# Side-chain swaps in a minibinder against a PepSY domain-containing protein

Target, a PepSY domain-containing protein from Flavobacteriaceae: MSYYLRLLFIIFSVTYGVAQEKNEIEKRVKKDEIPNQAKEWLEDAFEQERRTKWYYQTDGEKQGYEAKLKQNKHLHSVEFDMEGKVENIEIKIKEDEIKEEAYQTIFDYFKSNYIRYSLKKIQIQYTGESDDLKDLIDEGEIENLVINYEIEYYGKTDKDNTLWEGLFDADGRLIEKRYVNLKLTDNLDY

Starting binder, 66 residues: VSIYDRLRSTPEARARARVRRTLAPDGYFDANSPEAEALFQRLLAADPGDGSSDDLDDLYDDEDDR

Modelled complex:
């Protein structure tokens, strides 16, 4: 075994230029298949009666459960690990609900990188500890949370028109993007 | 302060969103056109100030699994 594996790093660096695929699969499941910890957390954080849809979710090797519910005219996706510990909350928003400084940076990204673009879905993502995510819902406290924007969009260049999911940070800077496999996402437009 | 109060739109974001909806009825928007910038400036100047997001009726059905 040679210690000259650095040539492999150069090869892997070239492969880093290939955008990763989003492989998210969601299966509707019944509430009795959900860990009690997740159900108890959701009921404690969301006090109003809502129809909650529960899902088993995979994205590559990651697994978990997801609750989808509507509150205050917004669709929420609450993601839990396999033990039922909450990991994040995503809220579907309109374009003009993005914070001004982040929005300007995101707009400048699209303006600079695509001939034309079409926004399909925008979510604000809050990631943090269970108690901090509860405080977000109960009191609107964001201090200990990571805030990102997930934007699903078509980006048209002179070479292609690709459906992307872009992850943007709280300042609107692109962190990463993954192309979306339409067979896995049911071909949703809008 | 609720999280929904934090989601209030701004005049710039509203104007940009309205430009996109106005100039790209097929959904594909060219942000670099001179027409887009001129319309943005007019919509920004006419914005009534502090307001909520536009109508949200299309948001709720995009997340349903079928």

The target's site combines an acidic stretch (Glu95, Asp96, Glu97, Glu100), nonpolar and aromatic side chains (Ile93, Tyr103, Phe107) and a strand around Tyr117. The binder meets it mainly through its first two helices and its loops.

All structures and binding effects here are computed, not measured. Each step alters the template, the best design so far, beginning with the starting binder.

## 1. Leu7Ser and Asp54Ser

Problem: In binder helix 1, Leu7 rests against target His74, Ile93 and Glu97, while the loop backbone at Asp54 hydrogen-bonds to target Asp96. Does swapping both for serine reduce binding?

Solution: Yes, predicted binding falls sharply, and no reliable pose emerges. Losing leucine's nonpolar bulk may be responsible, but the swaps are not separated.

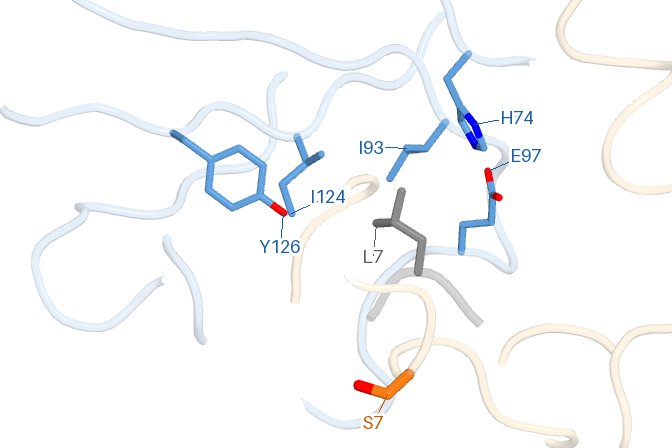
Leu7Ser laid onto the template's pose, with the old side chain gray, the new one orange, and target residues including His74, Ile93 and Glu97 blue. Dashes in these pictures mark polar contacts in a single prediction; the text goes by what most predictions agree on, which may be fewer bonds.

## 2. Tyr28Phe

Problem: Binder loop residue Tyr28 touches target Arg116, Ser118 and Tyr154 and hydrogen-bonds to Asn161. Does Tyr28Phe tend to improve or spoil binding?

Solution: It seems to do neither in the prediction, so the template stays. Phenylalanine keeps those neighbours, adds target Tyr117 and Lys156, and bonds through its backbone to Arg116. The hydroxyl appears dispensable.

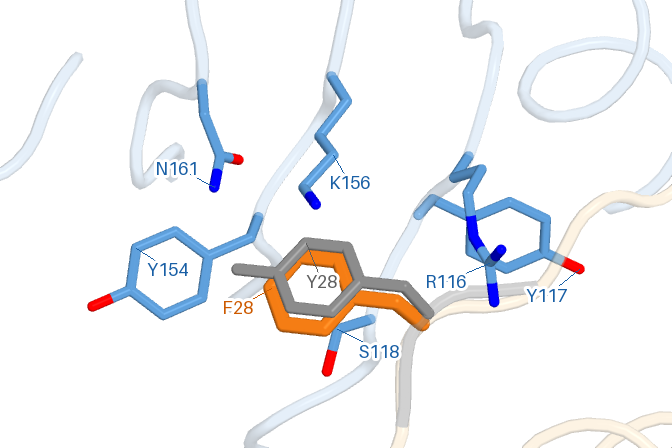
Tyr28Phe with target Arg116, Tyr117, Ser118, Tyr154, Lys156 and Asn161.

## 3. Asn32Asp

Problem: Binder loop residue Asn32 lies against target Lys111 and hydrogen-bonds to its backbone. Is binding impaired by Asn32Asp?

Solution: Yes, predicted binding is impaired. Aspartate forms a salt bridge with Lys111 but loses the backbone bond. Asparagine's amide can donate a hydrogen bond, which may matter more here than pairing charges.

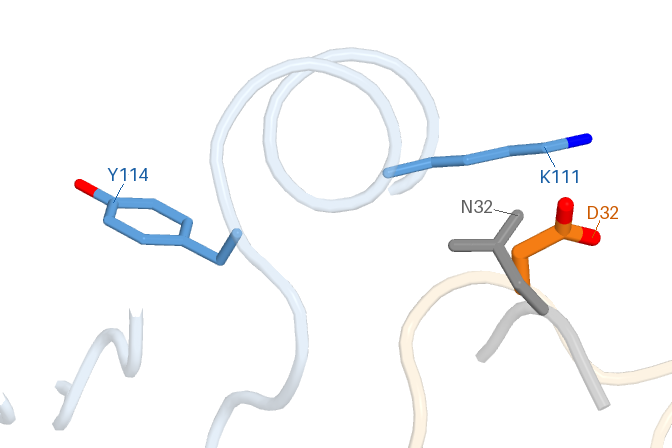
Asn32Asp with target Lys111 and Tyr114.

## 4. Leu7Trp and Gly27Leu

Problem: Binder Leu7 contacts target His74, Ile93 and Glu97, and the loop backbone at Gly27 hydrogen-bonds to target Ser118. Do Leu7Trp and Gly27Leu weaken or strengthen binding?

Solution: They greatly weaken predicted binding, leaving the binder without a dependable placement. Tryptophan may be too bulky, or leucine may restrict the loop.

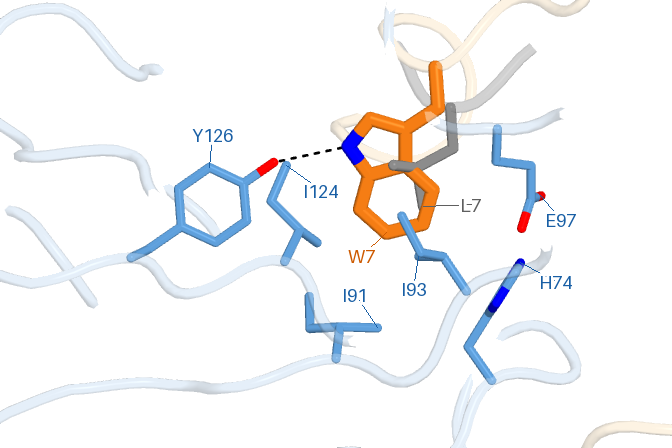
Leu7Trp with target His74, Ile91, Ile93 and Glu97.

## 5. Ser2Tyr and Arg20Tyr

Problem: Near the binder's start, Ser2 grazes target Gly140. Arg20, in helix 2, forms a salt bridge with target Glu95 and touches Tyr117 and Leu119. Does tyrosine at both positions weaken binding?

Solution: Yes, it is predicted to. Tyr2 remains peripheral, while Tyr20 keeps the same neighbours and hydrogen-bonds to the backbone of target Leu119. The lost salt bridge is a plausible cause, though neither swap is tested alone.

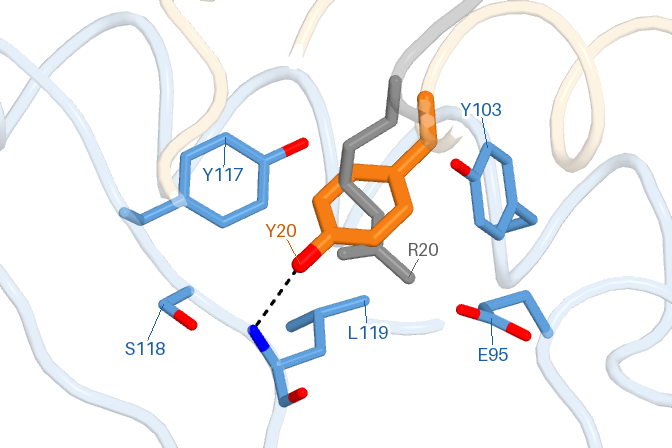
Arg20Tyr with target Glu95, Tyr117 and Leu119.

## 6. Tyr4Thr and Arg16Met

Problem: Tyr4, in binder helix 1, hydrogen-bonds to target Gln71 and His76. Arg16, in helix 2, leans on target Tyr103 and Phe107. Do Tyr4Thr and Arg16Met make the binder stickier?

Solution: No, it is predicted to be far less sticky, with no trustworthy pose. Threonine probably cannot match tyrosine's reach, and methionine removes a charge; either could matter.

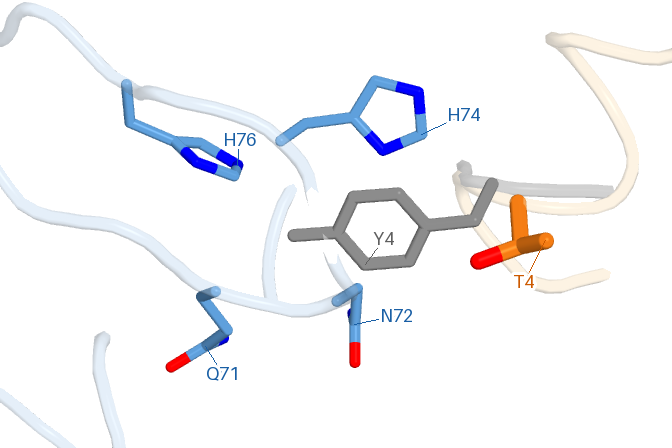
Tyr4Thr with target Gln71, Asn72, His74 and His76.

## 7. Arg16Glu

Problem: Binder Arg16 lies against the rings of target Tyr103 and Phe107. Does reversing its charge with Arg16Glu reduce binding?

Solution: Yes, computed binding drops steeply, and no convincing pose is found. Glutamate is probably repelled by the target's nearby acidic stretch, which arginine complements.

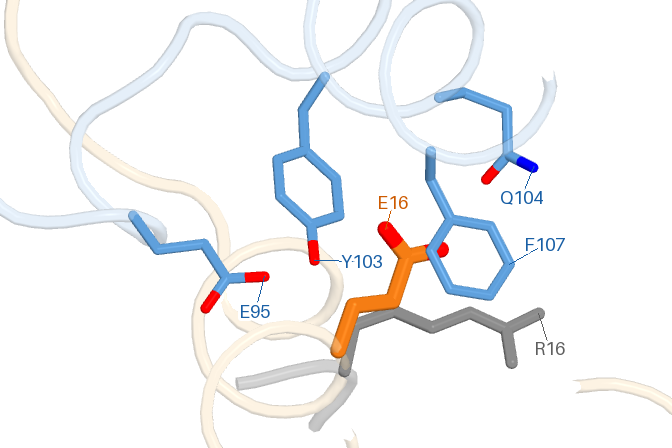
Arg16Glu laid onto the template's pose, with target Glu95, Tyr103, Gln104 and Phe107.

## 8. Arg16Met

Problem: Methionine offers a long, uncharged side chain where binder Arg16 meets target Tyr103 and Phe107. Does Arg16Met alone tend to improve or spoil binding?

Solution: It spoils predicted binding badly. Methionine still touches both rings, so contact alone does not explain the loss. Arginine's positive charge likely matters beside this aromatic, acidic surface. The loss in step 6 therefore need not come from Tyr4Thr.

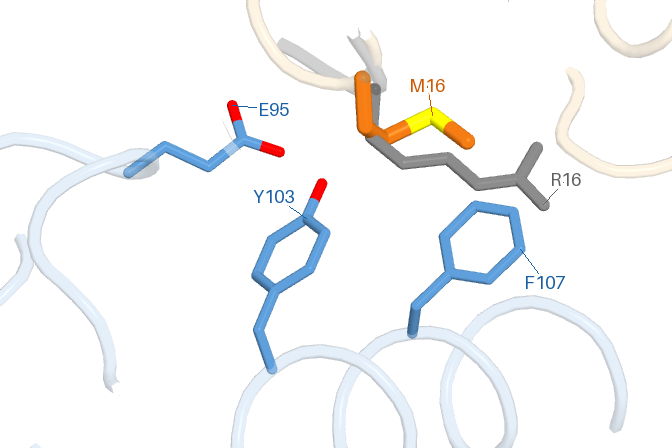
Arg16Met with target Glu95, Tyr103 and Phe107.

## 9. Leu7Thr

Problem: Binder Leu7 sits among target His74, Ile93 and Glu97. Is binding impaired by Leu7Thr alone?

Solution: Yes, severely in the prediction, and the pose becomes uncertain. Threonine is shorter, more polar and less suited to a helix. Together with the paired serine and tryptophan swaps, this suggests a need for a medium-sized nonpolar side chain.

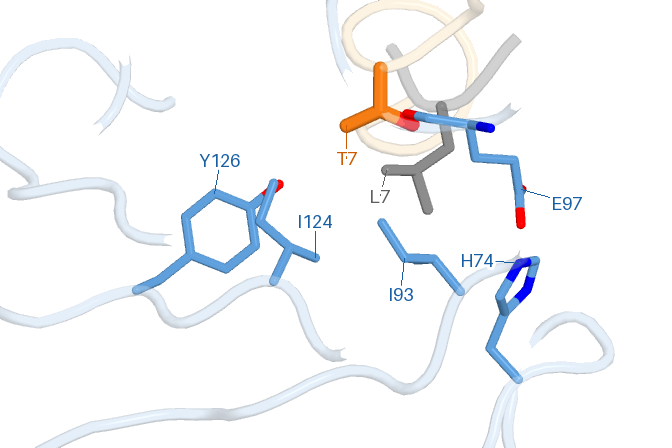
Leu7Thr with target His74, Ile93 and Glu97.

## 10. Gly27Tyr

Problem: The binder's loop backbone at Gly27 hydrogen-bonds to target Ser118. Does Gly27Tyr weaken or strengthen binding?

Solution: It weakens modelled binding. Tyrosine reaches target Arg116, but the Ser118 bond disappears. Glycine may allow a loop shape that larger residues disfavor, which would also fit step 4.

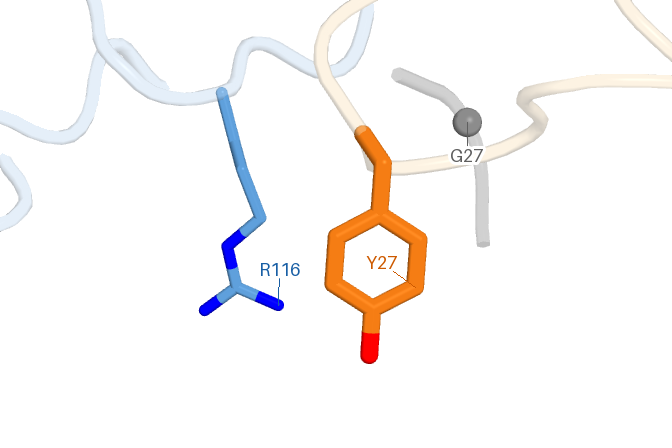
Gly27Tyr with target Arg116, the old binder laid onto the new pose.

## 11. Tyr28Gly and Phe29Tyr

Problem: Binder Tyr28 contacts target Arg116, Ser118, Tyr154 and Asn161, while its loop neighbour Phe29 pairs backbone to backbone with target Tyr117. Do Tyr28Gly and Phe29Tyr weaken binding?

Solution: No, they strengthen predicted binding, and both enter the template. The pose shifts: Gly28 only brushes the target, Tyr29's backbone bonds to target Lys111, and binder Leu7 gains contact with target Ile91 and Ile124. A more flexible loop may let helix 1 settle better, but neither swap can take sole credit.

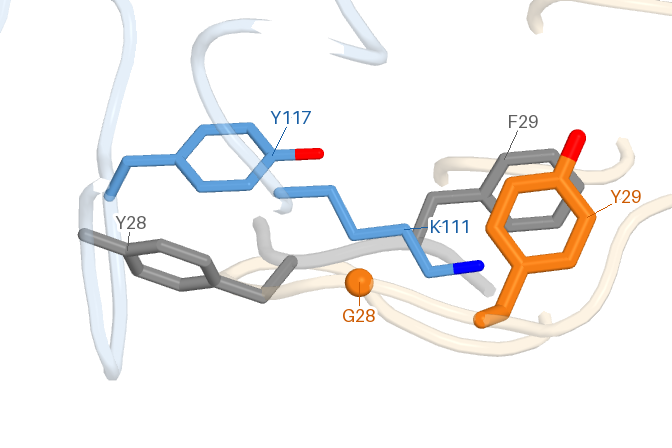
Tyr28Gly and Phe29Tyr with target Lys111 and Tyr117, the old binder laid onto the new pose.

## 12. Gly28Trp and Ser53Asp

Problem: In the new template's loops, Gly28 skims target Lys111 and Tyr117, and Ser53 grazes target Lys94. Do Gly28Trp and Ser53Asp make the binder stickier?

Solution: No, it is expected to be much less sticky. Tryptophan recovers the neighbours Tyr28 had, but the pose shifts and binder Leu7 loses target Ile91. Asp53 also sits near the like charge of target Asp96. Either the shift or the repulsion could outweigh the added contact.

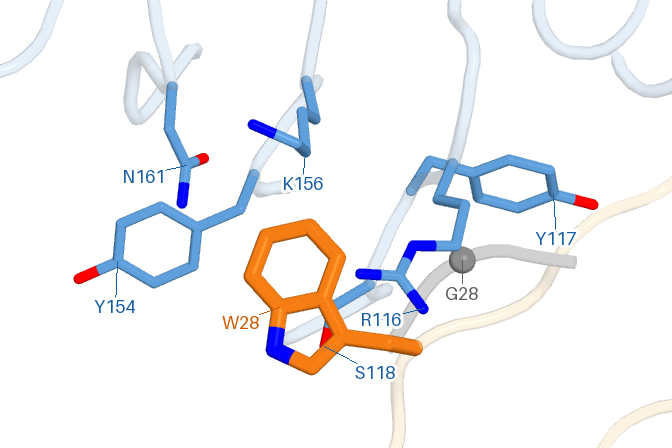
Gly28Trp with target Arg116, Tyr117, Ser118, Tyr154 and Asn161, the old binder laid onto the new pose.

## 13. Glu63Ala and Asp65Asn

Problem: In binder helix 4, Glu63 forms a salt bridge with target Lys121, and Asp65 hardly reaches target Asp189. Do Glu63Ala and Asp65Asn reduce binding?

Solution: No, predicted binding holds, and the template is unchanged. Ala63 has no lasting contact, and Asn65 just brushes target Lys53 and Leu75. The salt bridge seems to contribute little.

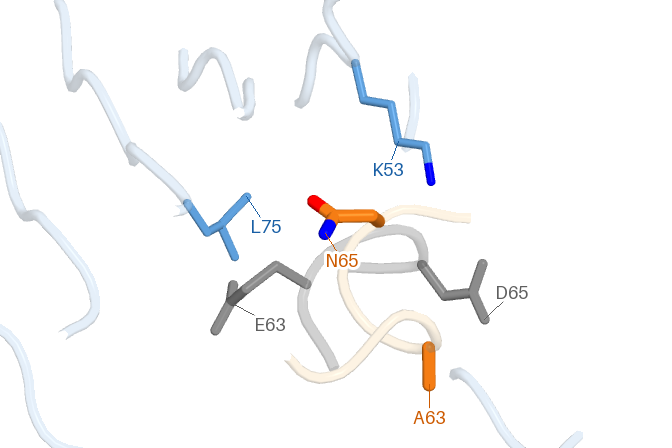
Glu63Ala and Asp65Asn with target Lys53 and Leu75, the old binder laid onto the new pose.

## 14. Arg16Met

Problem: In this template, binder Arg16 touches target Tyr103 but no longer Phe107. Does Arg16Met tend to improve or spoil binding here?

Solution: It again spoils predicted binding by a wide margin. Methionine now makes no persistent target contact. A large loss on two templates supports the inference that arginine's charged tip matters.

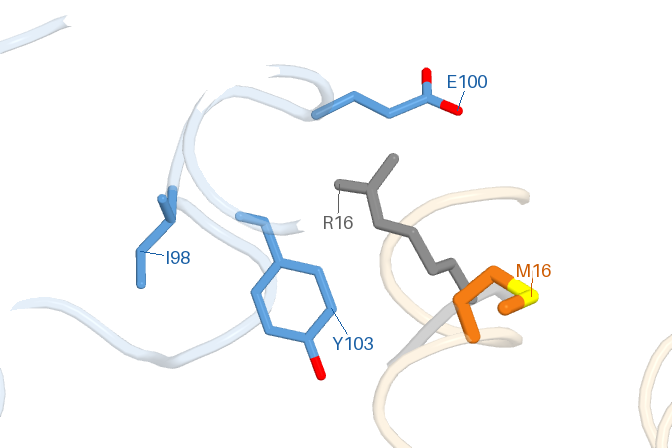
Arg16Met with target Ile98, Glu100 and Tyr103.

## 15. Ala17Tyr and Tyr60Trp

Problem: Ala17, in binder helix 2, sits against target Glu95 and Asp96. Tyr60, in helix 4, lightly touches target Leu75 and Lys92. Is binding impaired by Ala17Tyr with Tyr60Trp?

Solution: Yes, computed binding is heavily impaired. Tyr17 keeps alanine's neighbours and Trp60 grazes target Leu75, but the pose shifts and binder Arg20 no longer rests on target Glu95. Bulk at position 17 may displace helix 2, though Trp60 could share the blame.

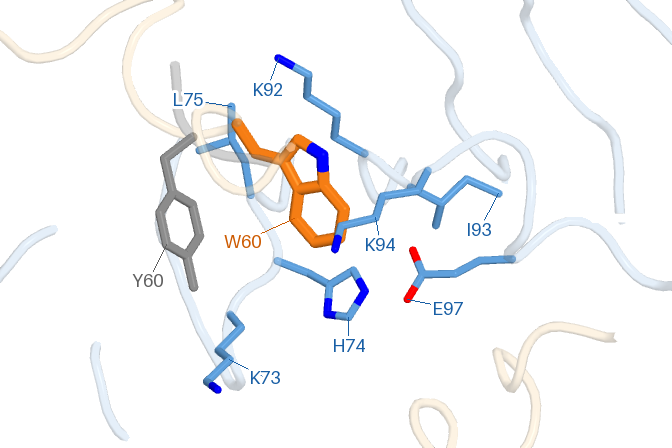
Tyr60Trp with nearby target residues, including Lys73, Leu75 and Lys92.

## 16. Ala13Val

Problem: Ala13, in binder helix 2, contacts target Asp96. Does Ala13Val weaken or strengthen binding?

Solution: It strengthens predicted binding and joins the template. Valine touches target Asp96, Glu100 and Tyr103. As the pose shifts, binder Thr10 gains a hydrogen bond to Glu100, and binder Leu7 trades target Ile91 and Ile124 for Glu97. The modest extra bulk probably fills space that alanine leaves open.

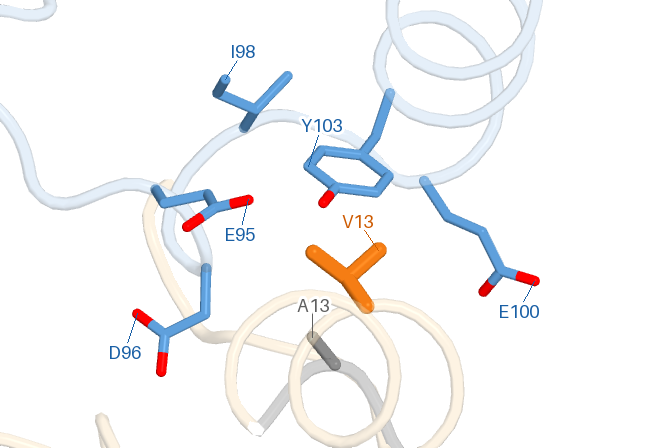
Ala13Val with target Asp96, Glu100 and Tyr103.

## 17. Ser33Ala and Ala45Pro

Problem: Neither Ser33, in a binder loop, nor Ala45, in helix 3, stays in contact with the target. Do Ser33Ala and Ala45Pro weaken binding?

Solution: No, modelled binding looks unaffected, and neither swap is kept. Both new residues remain off the interface, which may explain why even a helix-disrupting proline is tolerated.

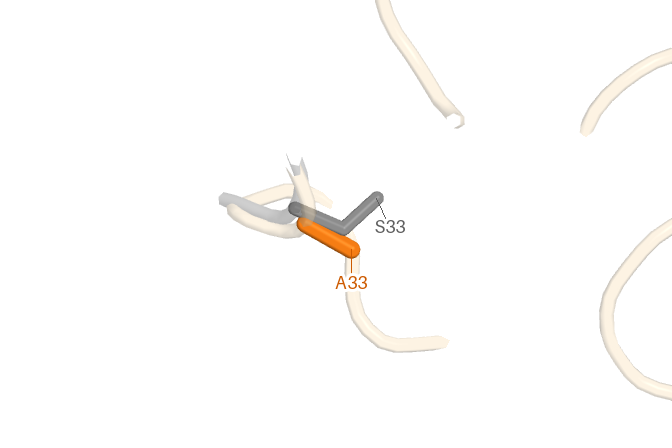
Ser33Ala, with no target residue near enough to draw.

## 18. Ala45Pro and Gly51Asp

Problem: Binder loop residue Gly51, like Ala45 in helix 3, has no regular partner on the target. Do Ala45Pro and Gly51Asp make the binder stickier?

Solution: No, it is predicted to be about equally sticky, and the template stays. Neither new residue engages the target. As in step 17, binder Ser53 loses its hydrogen bond to target Asp96, suggesting that this bond adds little.

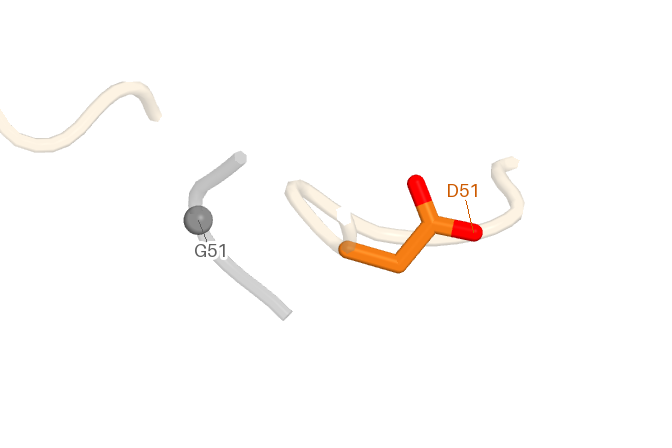
Gly51Asp, the old binder laid onto the new pose, with no target residue near enough to draw.

## The final design and what the target wants

The best design is the template from step 16, carrying Ala13Val, Tyr28Gly and Phe29Tyr. Its predicted binding is far better than the starting binder's, and its interface is modelled with confidence.

Final binder: VSIYDRLRSTPEVRARARVRRTLAPDGGYDANSPEAEALFQRLLAADPGDGSSDDLDDLYDDEDDR

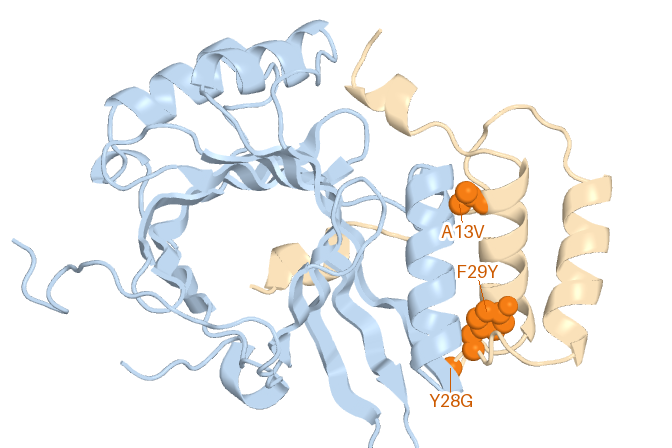
The final complex, with the target pale blue, the binder pale orange and the side chains that differ from the start as orange spheres.

In binder helix 1, the predictions favor leucine at position 7, against target His74, Ile93 and Glu97. Binder Tyr4 supplies hydrogen bonds nearby, though its importance is never isolated. In helix 2, they favor valine at 13 and arginine at 16, both beside target Tyr103. Paired swaps suggest, less firmly, keeping position 17 small and an arginine at 20 to meet target Glu95.

In the binder's loop, they favor glycine at 27, Gly28 together with Tyr29, and an amide at 32 that bonds to the backbone of target Lys111. In the final pose, Gly28 and Tyr29 hydrogen-bond through their backbones to target Arg116 and Tyr117, respectively. The swaps tried at binder positions 33, 45, 51, 63 and 65 make little predicted difference.

The predictions argue against a small polar residue at binder position 7, losing the positive charge at 16, bulk at 27 and aspartate at 32. More tentatively, they also discourage large rings at 7 or 17 and an added negative charge beside target Asp96.